# Nanobody substitutions against the hemin receptor

Target, the hemin receptor: MNEKPIVPDGVGPHELRELDLMLAGEKPLAMFVDEDPGNFIIPEADFDPHVQAGTFIKGEAVYRKPDVSYAPRHVYFALPSEGWRIDAMHAINEAICTGRRKATDEDEREIGRLLGYSRAQVQAFLDWRNQLQP

Starting nanobody: EVQLVESGGGLVQPGGSLRLSCAASGFPFSFFDMSWVRQAPGKGLEWVSYISSGDDNTNYADSVKGRFTISRDNSKNTLYLQMNSLRAEDTASYYCARLPTIENLKFVWGQGTLVTVSS

The predicted pose of the binder on its target:
């Protein structure tokens, strides 16, 4: 494969920068996904001391479908005044991950907004992702 | 470590069939949309097929519609491409791709598997 797709300039990715951006007050919410039982390395341990210090608040949930042995484990970290973002994100992810409804582009826009992306950044991401398929 | 490993390629005659597999590891496979992409010798990338994380939405390039079928088995962390009625123009390296999400922007693909359709 001669050229990898690259993230467009307009997206402004937060990946691998979440802790720094949240400590700077520039990102209101971070979300990380593991499985239950745990199977992947996620940066939870880097964030937990800040929860203990009162700098962040934490939420977590496992979204299990009936008769499925694995389930996503979502871990949320938010700035202290932004706890409503955890509740909003939980509602979206619970509905989708438990199969009550399909994910939509509107869900992607809301997820991006809750994570602290601008509307333009989310749109740039959606436009890019649509190019990565027929 | 996030990995995608394609297999099932080989030499096949026109009109023949092959089934490609892609083994995923290091990430929660069932939560990602996936695609197959191919590159013929000396050509650019062609996005062949797409399947949603929920296994409820698929799409195909016009060049392969009716001949190729994408599927996934989330319990085995495996993506498949069934290729029927193969033609010389299907000769390419085939790559399995994990599509990005807003919270995970890294585009990931494997090393590829070569399909050669030749008399």
């Amino acid at each position: 494969m001669n050229e990898k797709p690259i993230v467009p300039d307009g997206v402004g990715p937060h990946e691998l920068r979440e802790l720094d951006l949240m400590l700077a007050g520039e990102k209101p919410l971070a979300m990380f996904v593991d499985e239950d039982p745990g199977n992947f390395i996620i940066p939870e341990a880097d964030f937990d001391p800040h929860v203990q210090a009162g700098t962040f608040i934490k939420g977590e949930a496992v979204y299990r479908k009936p008769d499925v042995s694995y389930a996503p484990r979502h871990v949320y970290f938010a700035l202290p005044s932004e706890g409503w973002r955890i509740d909003a994100m939980h509602a979206i992810n619970e509905a989708i991950c438990t199969g009550r409804r399909k994910a939509t582009d509107e869900d992607e826009r809301e997820i991006g907004r809750l994570l602290g992306y601008s509307r333009a950044q989310v749109q740039a991401f959606l436009d890019w992702r649509n190019q990565l398929q027929p | 470590e996030v990995q995608l490993v394609e297999s099932g390629g080989g030499l096949v005659q026109p009109g023949g069939s092959l089934r490609l597999s892609c083994a995923a590891s290091g990430f929660p496979f069932s939560f990602f949309d996936m695609s197959w992409v191919r590159q013929a010798p000396g050509k650019g990338l062609e996005w062949v097929s797409y399947i949603s994380s929920g296994d409820d939405n698929t799409n195909y390039a016009d060049s392969v519609k009716g001949r190729f079928t994408i599927s996934r088995d989330n319990s085995k962390n495996t993506l498949y491409l069934q290729m029927n009625s193969l033609r010389a123009e299907d000769t390419a390296s085939y790559y399995c791709a994990r599509l990005p999400t807003i919270e995970n922007l890294k585009f990931v693909w494997g090393q590829g598997t070569l399909v050669t359709v030749s008399s």

All structures and outcomes here are computed predictions of the binding interface, not measurements.

## Mutant 1

Problem: How does F27N/K106H compare with the starting nanobody?

Solution: Predicted binding is weaker, so the start remains the best design so far. In CDR1, N27 only grazes target F40, as the phenylalanine did, along with E35. In CDR3, H106 gains a hydrogen bond to target E15, but framework Y95 and W109 lose contacts with target M1, which may outweigh it.

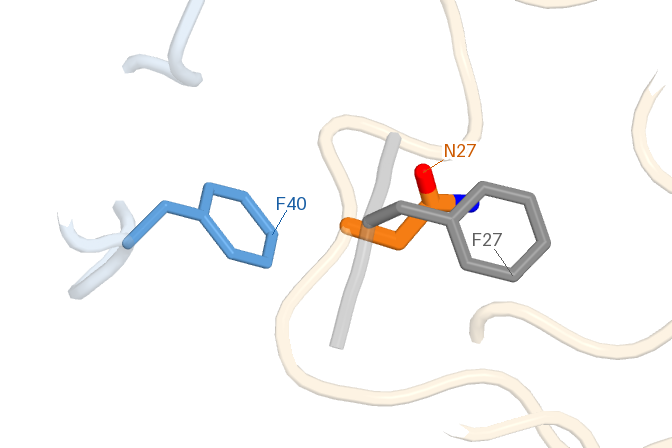
F27N beside target F40, with the old side chain gray, the new one orange and the target blue. In every panel, a dashed line is a polar contact in that particular model; the discussion ignores those that don't recur across predictions.

## Mutant 2

Problem: What does F31L/P100V do?

Solution: It comes out far behind in the prediction. CDR1 residue 31 moves from target V33 to Y70 and P72. In CDR3, V100 keeps the target's helical F125 and W128 but trades L132 for R129. Proline's rigidity may matter, though either substitution could be responsible.

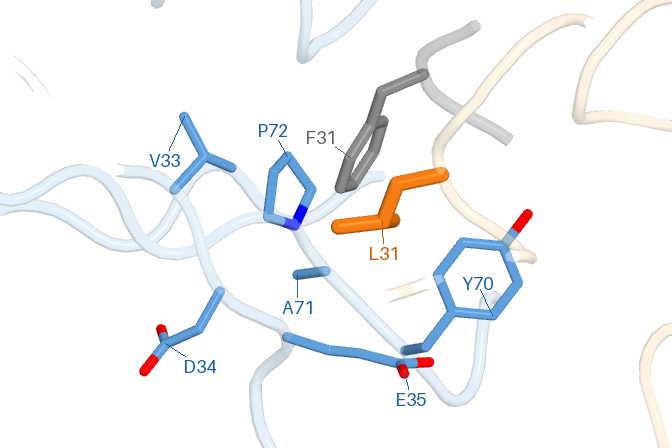
F31L with target V33, Y70 and P72.

## Mutant 3

Problem: How does F31S/S35H/Y50H fare?

Solution: Predicted binding weakens. The small S31 meets target P72 instead of V33, and both histidines rest against target Q133. Binder W47 loses target L132, so the new rings may unsettle that patch.

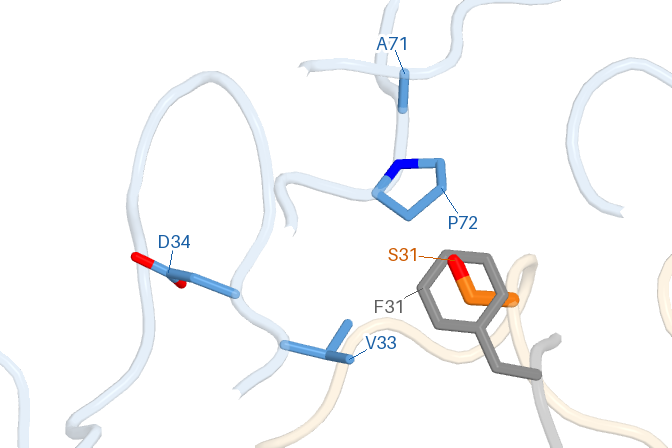
F31S with target V33 and P72.

## Mutant 4

Problem: Where does P28T/N104D place?

Solution: It falls behind in the prediction. CDR1's P28 lay against target V33 and F40, whereas threonine merely brushes P72. CDR3's D104 loses a faint contact with target E15, perhaps because like charges repel.

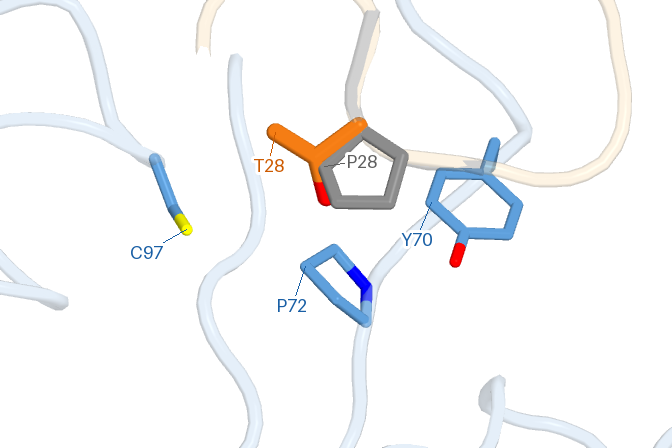
P28T near target Y70 and P72, with the old binder overlaid on the new pose.

## Mutant 5

Problem: What follows from G26V/P100L?

Solution: Binding is predicted to be weaker. CDR1 residue 26 still only skims target F40. Binder L100 keeps target F125 and W128 and adds backbone hydrogen bonds to R129 and Q133. However, the pose shifts, and binder W47 and Y50 lose their packing against Q133.

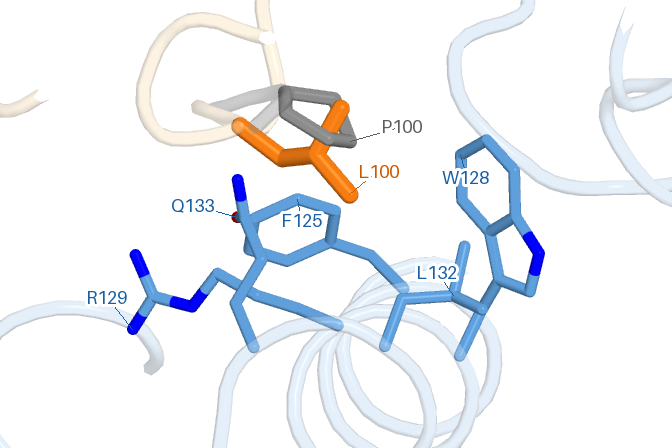
P100L with target F125, W128, R129 and Q133.

## Mutant 6

Problem: How does D56A/P100E/T101G compare?

Solution: Predicted binding is far weaker, and the pose moves. CDR2's A56 loses target K102, while E100 and G101 make only glancing contacts. A charged glutamate probably suits the target's hydrophobic F125, W128 and L132 poorly, and glycine may loosen CDR3.

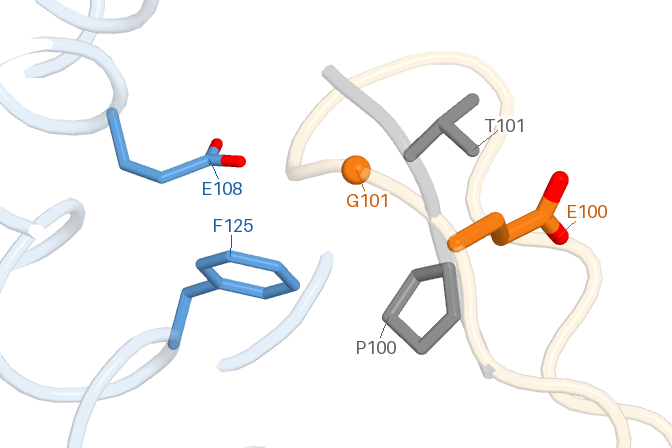
P100E/T101G near target E108 and F125, with the old binder overlaid on the new pose.

## Mutant 7

Problem: What is the effect of P100I/I102F/K106H, all in CDR3?

Solution: The mutant lands far behind in the prediction. Binder P100 and I102 both lay against target F125, and larger replacements may crowd it. No reliable pose emerges, so contacts cannot confirm this.

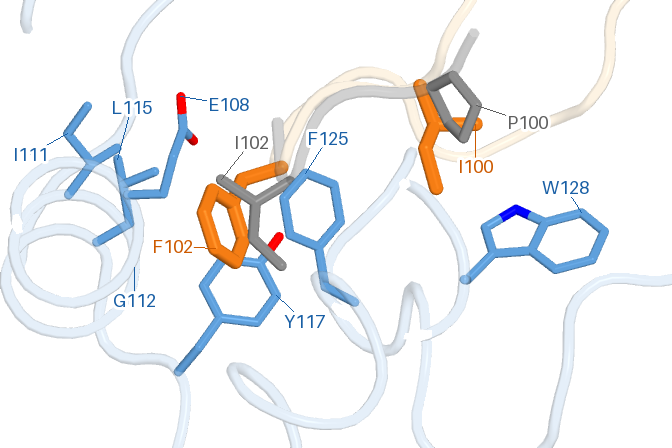
P100I/I102F with target Y117, F125 and W128.

## Mutant 8

Problem: How does S35D/D56L perform?

Solution: It gives weaker predicted binding. Binder L56 keeps target K102 and adds G99, while CDR1's D35 stays at the edge of target L132 and Q133. Binder L99 loses L132 and Y95 loses target M1, possibly offsetting the added packing.

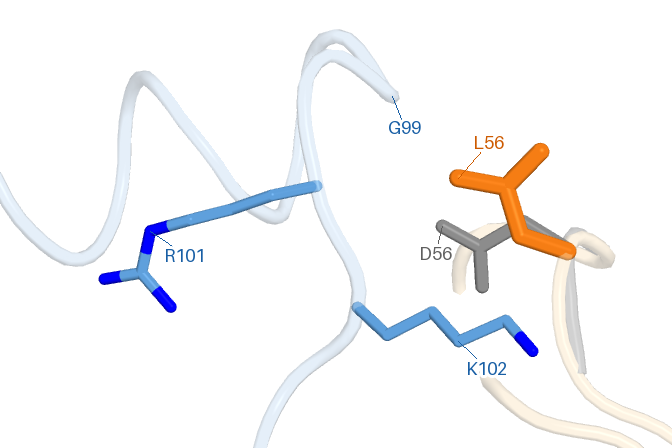
D56L near target G99 and K102, with the old binder overlaid on the new pose.

## Mutant 9

Problem: What happens with S30R/L99M/L105I?

Solution: The prediction puts it behind. CDR1's R30 gains a salt bridge to target E35. In CDR3, M99 keeps target L132, and I105 retains leucine's partners while adding G12. These local contacts do not explain the result, though framework W47 loses L132 and Y95 loses target M1.

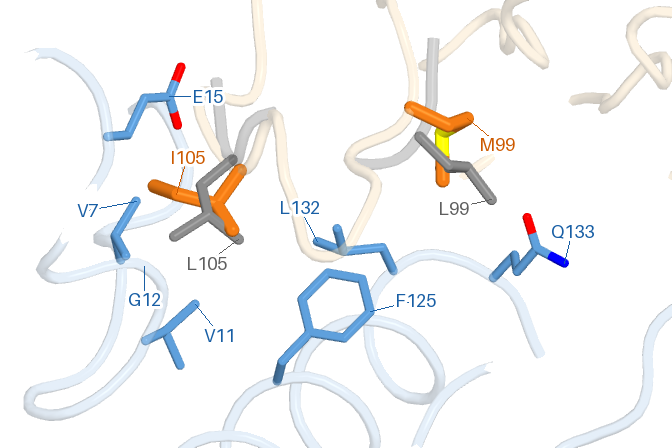
L99M/L105I with target V7, V11, F125 and L132.

## Mutant 10

Problem: Where does D56E/P100F/I102V stand?

Solution: Predicted binding is much weaker, with no dependable pose to interpret. Binder residue 56, previously against target K102, keeps its charge. Enlarging P100 and shortening I102 may spoil the fit around target F125.

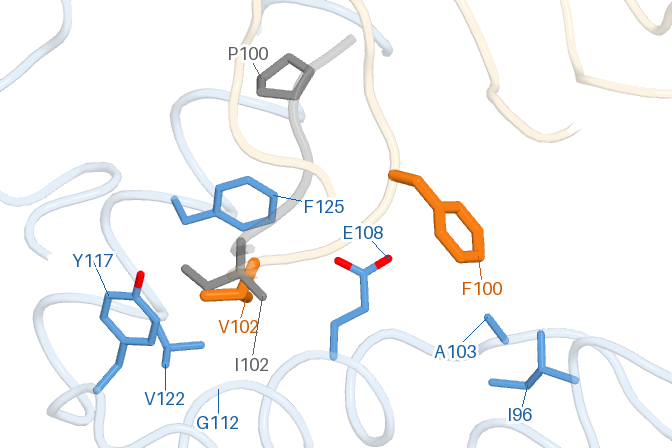
P100F/I102V with target E108, Y117 and F125.

## Mutant 11

Problem: What does P28F/L105N bring?

Solution: It trails far behind in the prediction. Binder F28 spreads over more target surface, including Y70 and P72. N105 hydrogen-bonds to the backbone of target V11 and G12 but gives up leucine's packing against V7 and F125. Polar bonds may be a poor replacement for that hydrophobic bridge.

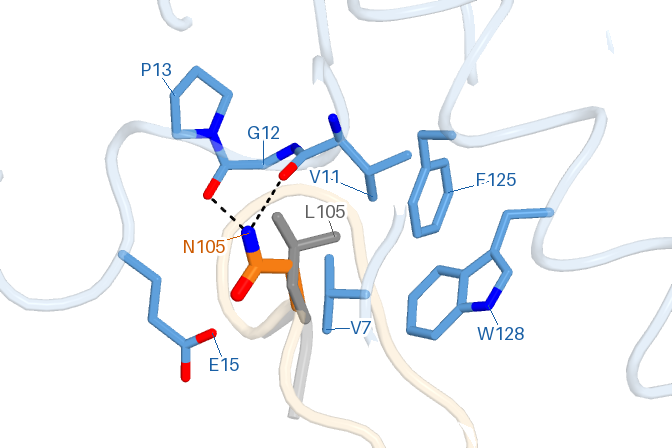
L105N with target V7, V11, G12 and F125.

## Mutant 12

Problem: How does F32H/E103A fare?

Solution: Predicted binding is far stronger, and this becomes the best design so far. CDR1 residue 32 has no lasting target contact before or after. CDR3's E103 pressed against target M31, whereas alanine lightly touches E15, M31 and L115.

The pose shifts. Binder F31 leaves target V33 for a patch including I92, I96 and C97, and F27's backbone hydrogen-bonds to target Y70. Binder I102 now also reaches the target's helical E108, I111 and G112. Removing a charge near hydrophobic residues and an acidic side chain may allow this fit, but neither substitution is tested alone.

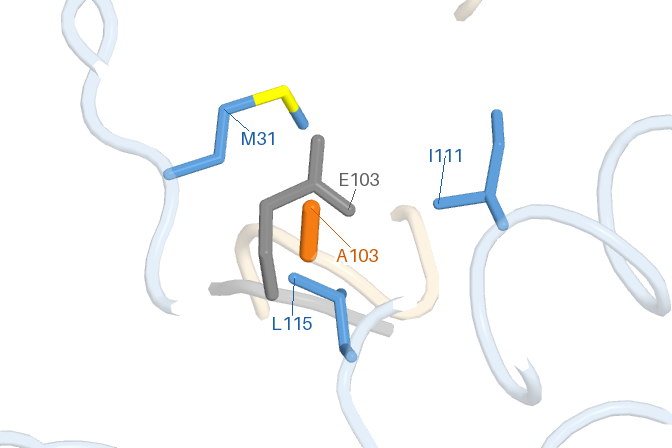
E103A with target M31, I111 and L115.

## Mutant 13

Problem: With F32H/E103A carried forward, what does I102R/A103T do?

Solution: It comes out far behind in the prediction, without a trustworthy pose. Binder I102 sat among target E108, I111, G112, Y117 and F125. Arginine may be too long and polar for that largely nonpolar pocket, and threonine adds bulk next door.

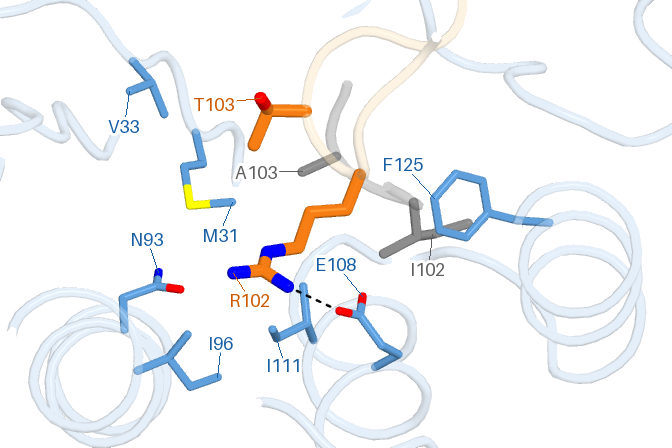
I102R/A103T with target M31, E108, I111 and F125.

## Mutant 14

Problem: How does S30A/F31M/S53A compare with the best design so far?

Solution: It comes out ahead in the prediction, and all three substitutions are kept. Binder A30 and CDR2's A53 just brush the target's A103, as the serines did. M31 keeps target I96 and C97 but drops I92, N93 and I111. The contacts do not explain the gain, although flexible methionine may settle more easily against this helix.

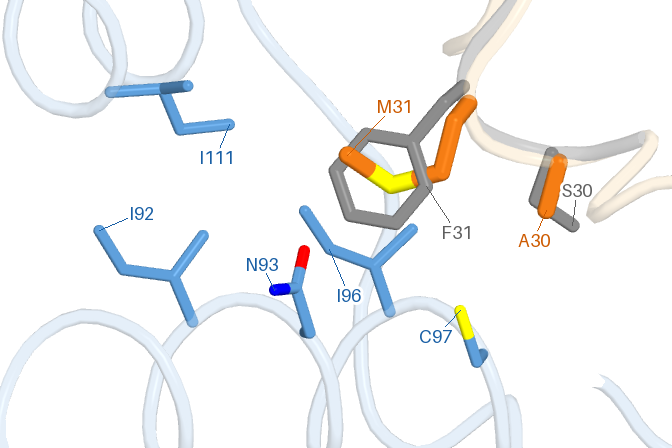
S30A/F31M with target I92, I96 and C97.

## Mutant 15

Problem: What results from adding S35T/I102L?

Solution: Predicted binding is far weaker, so neither substitution is kept. Binder T35 loses a light touch on target L132. L102 retains only target F125, losing the rest of the pocket and the backbone hydrogen bond to E108. Leucine and isoleucine are the same size, which suggests that branching matters here.

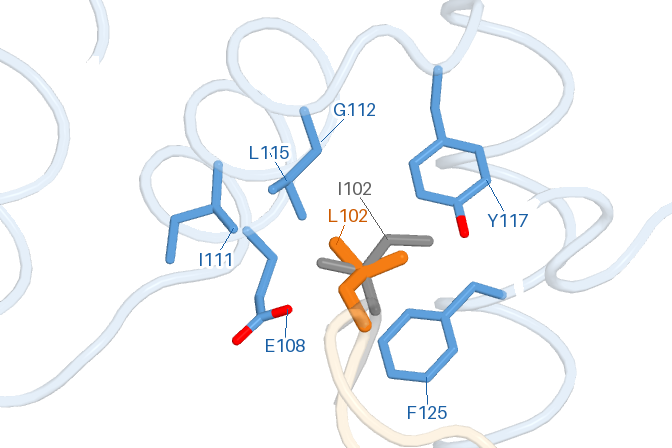
I102L with target E108, I111, Y117 and F125.

## What this target wants

The overall best design is mutant 14, carrying S30A/F31M/F32H/S53A/E103A. Its interface is confidently modelled, and its predicted binding is far stronger than the start's.

Final sequence: EVQLVESGGGLVQPGGSLRLSCAASGFPFAMHDMSWVRQAPGKGLEWVSYISAGDDNTNYADSVKGRFTISRDNSKNTLYLQMNSLRAEDTASYYCARLPTIANLKFVWGQGTLVTVSS

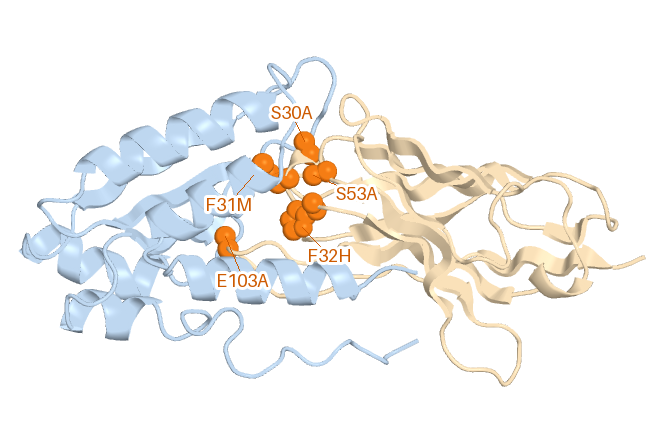
The final complex, with the target pale blue, the binder pale orange and side chains changed from the start as orange spheres.

The predictions favor a hydrophobic, closely fitted CDR3: proline at 100 against target F125, W128 and L132, isoleucine at 102 in the pocket by target I111 and Y117, and leucine at 105 between target V11 and F125. They also favor a small, uncharged residue at binder position 103, introduced together with H32, and methionine at 31 against target I96 and C97, introduced with A30 and A53.

Around this core, binder P28 meets target V33 and P72, and D33 forms a salt bridge with target R129. The binder's aromatic W47, Y50, Y95, F107 and W109 cover the two ends of the target chain.

The predictions disfavor mutants that replace binder P28, S35, P100 or I102, or make position 105 polar, although each such substitution comes with others. New hydrogen bonds or salt bridges do not by themselves bring stronger predicted binding, particularly when hydrophobic packing is lost.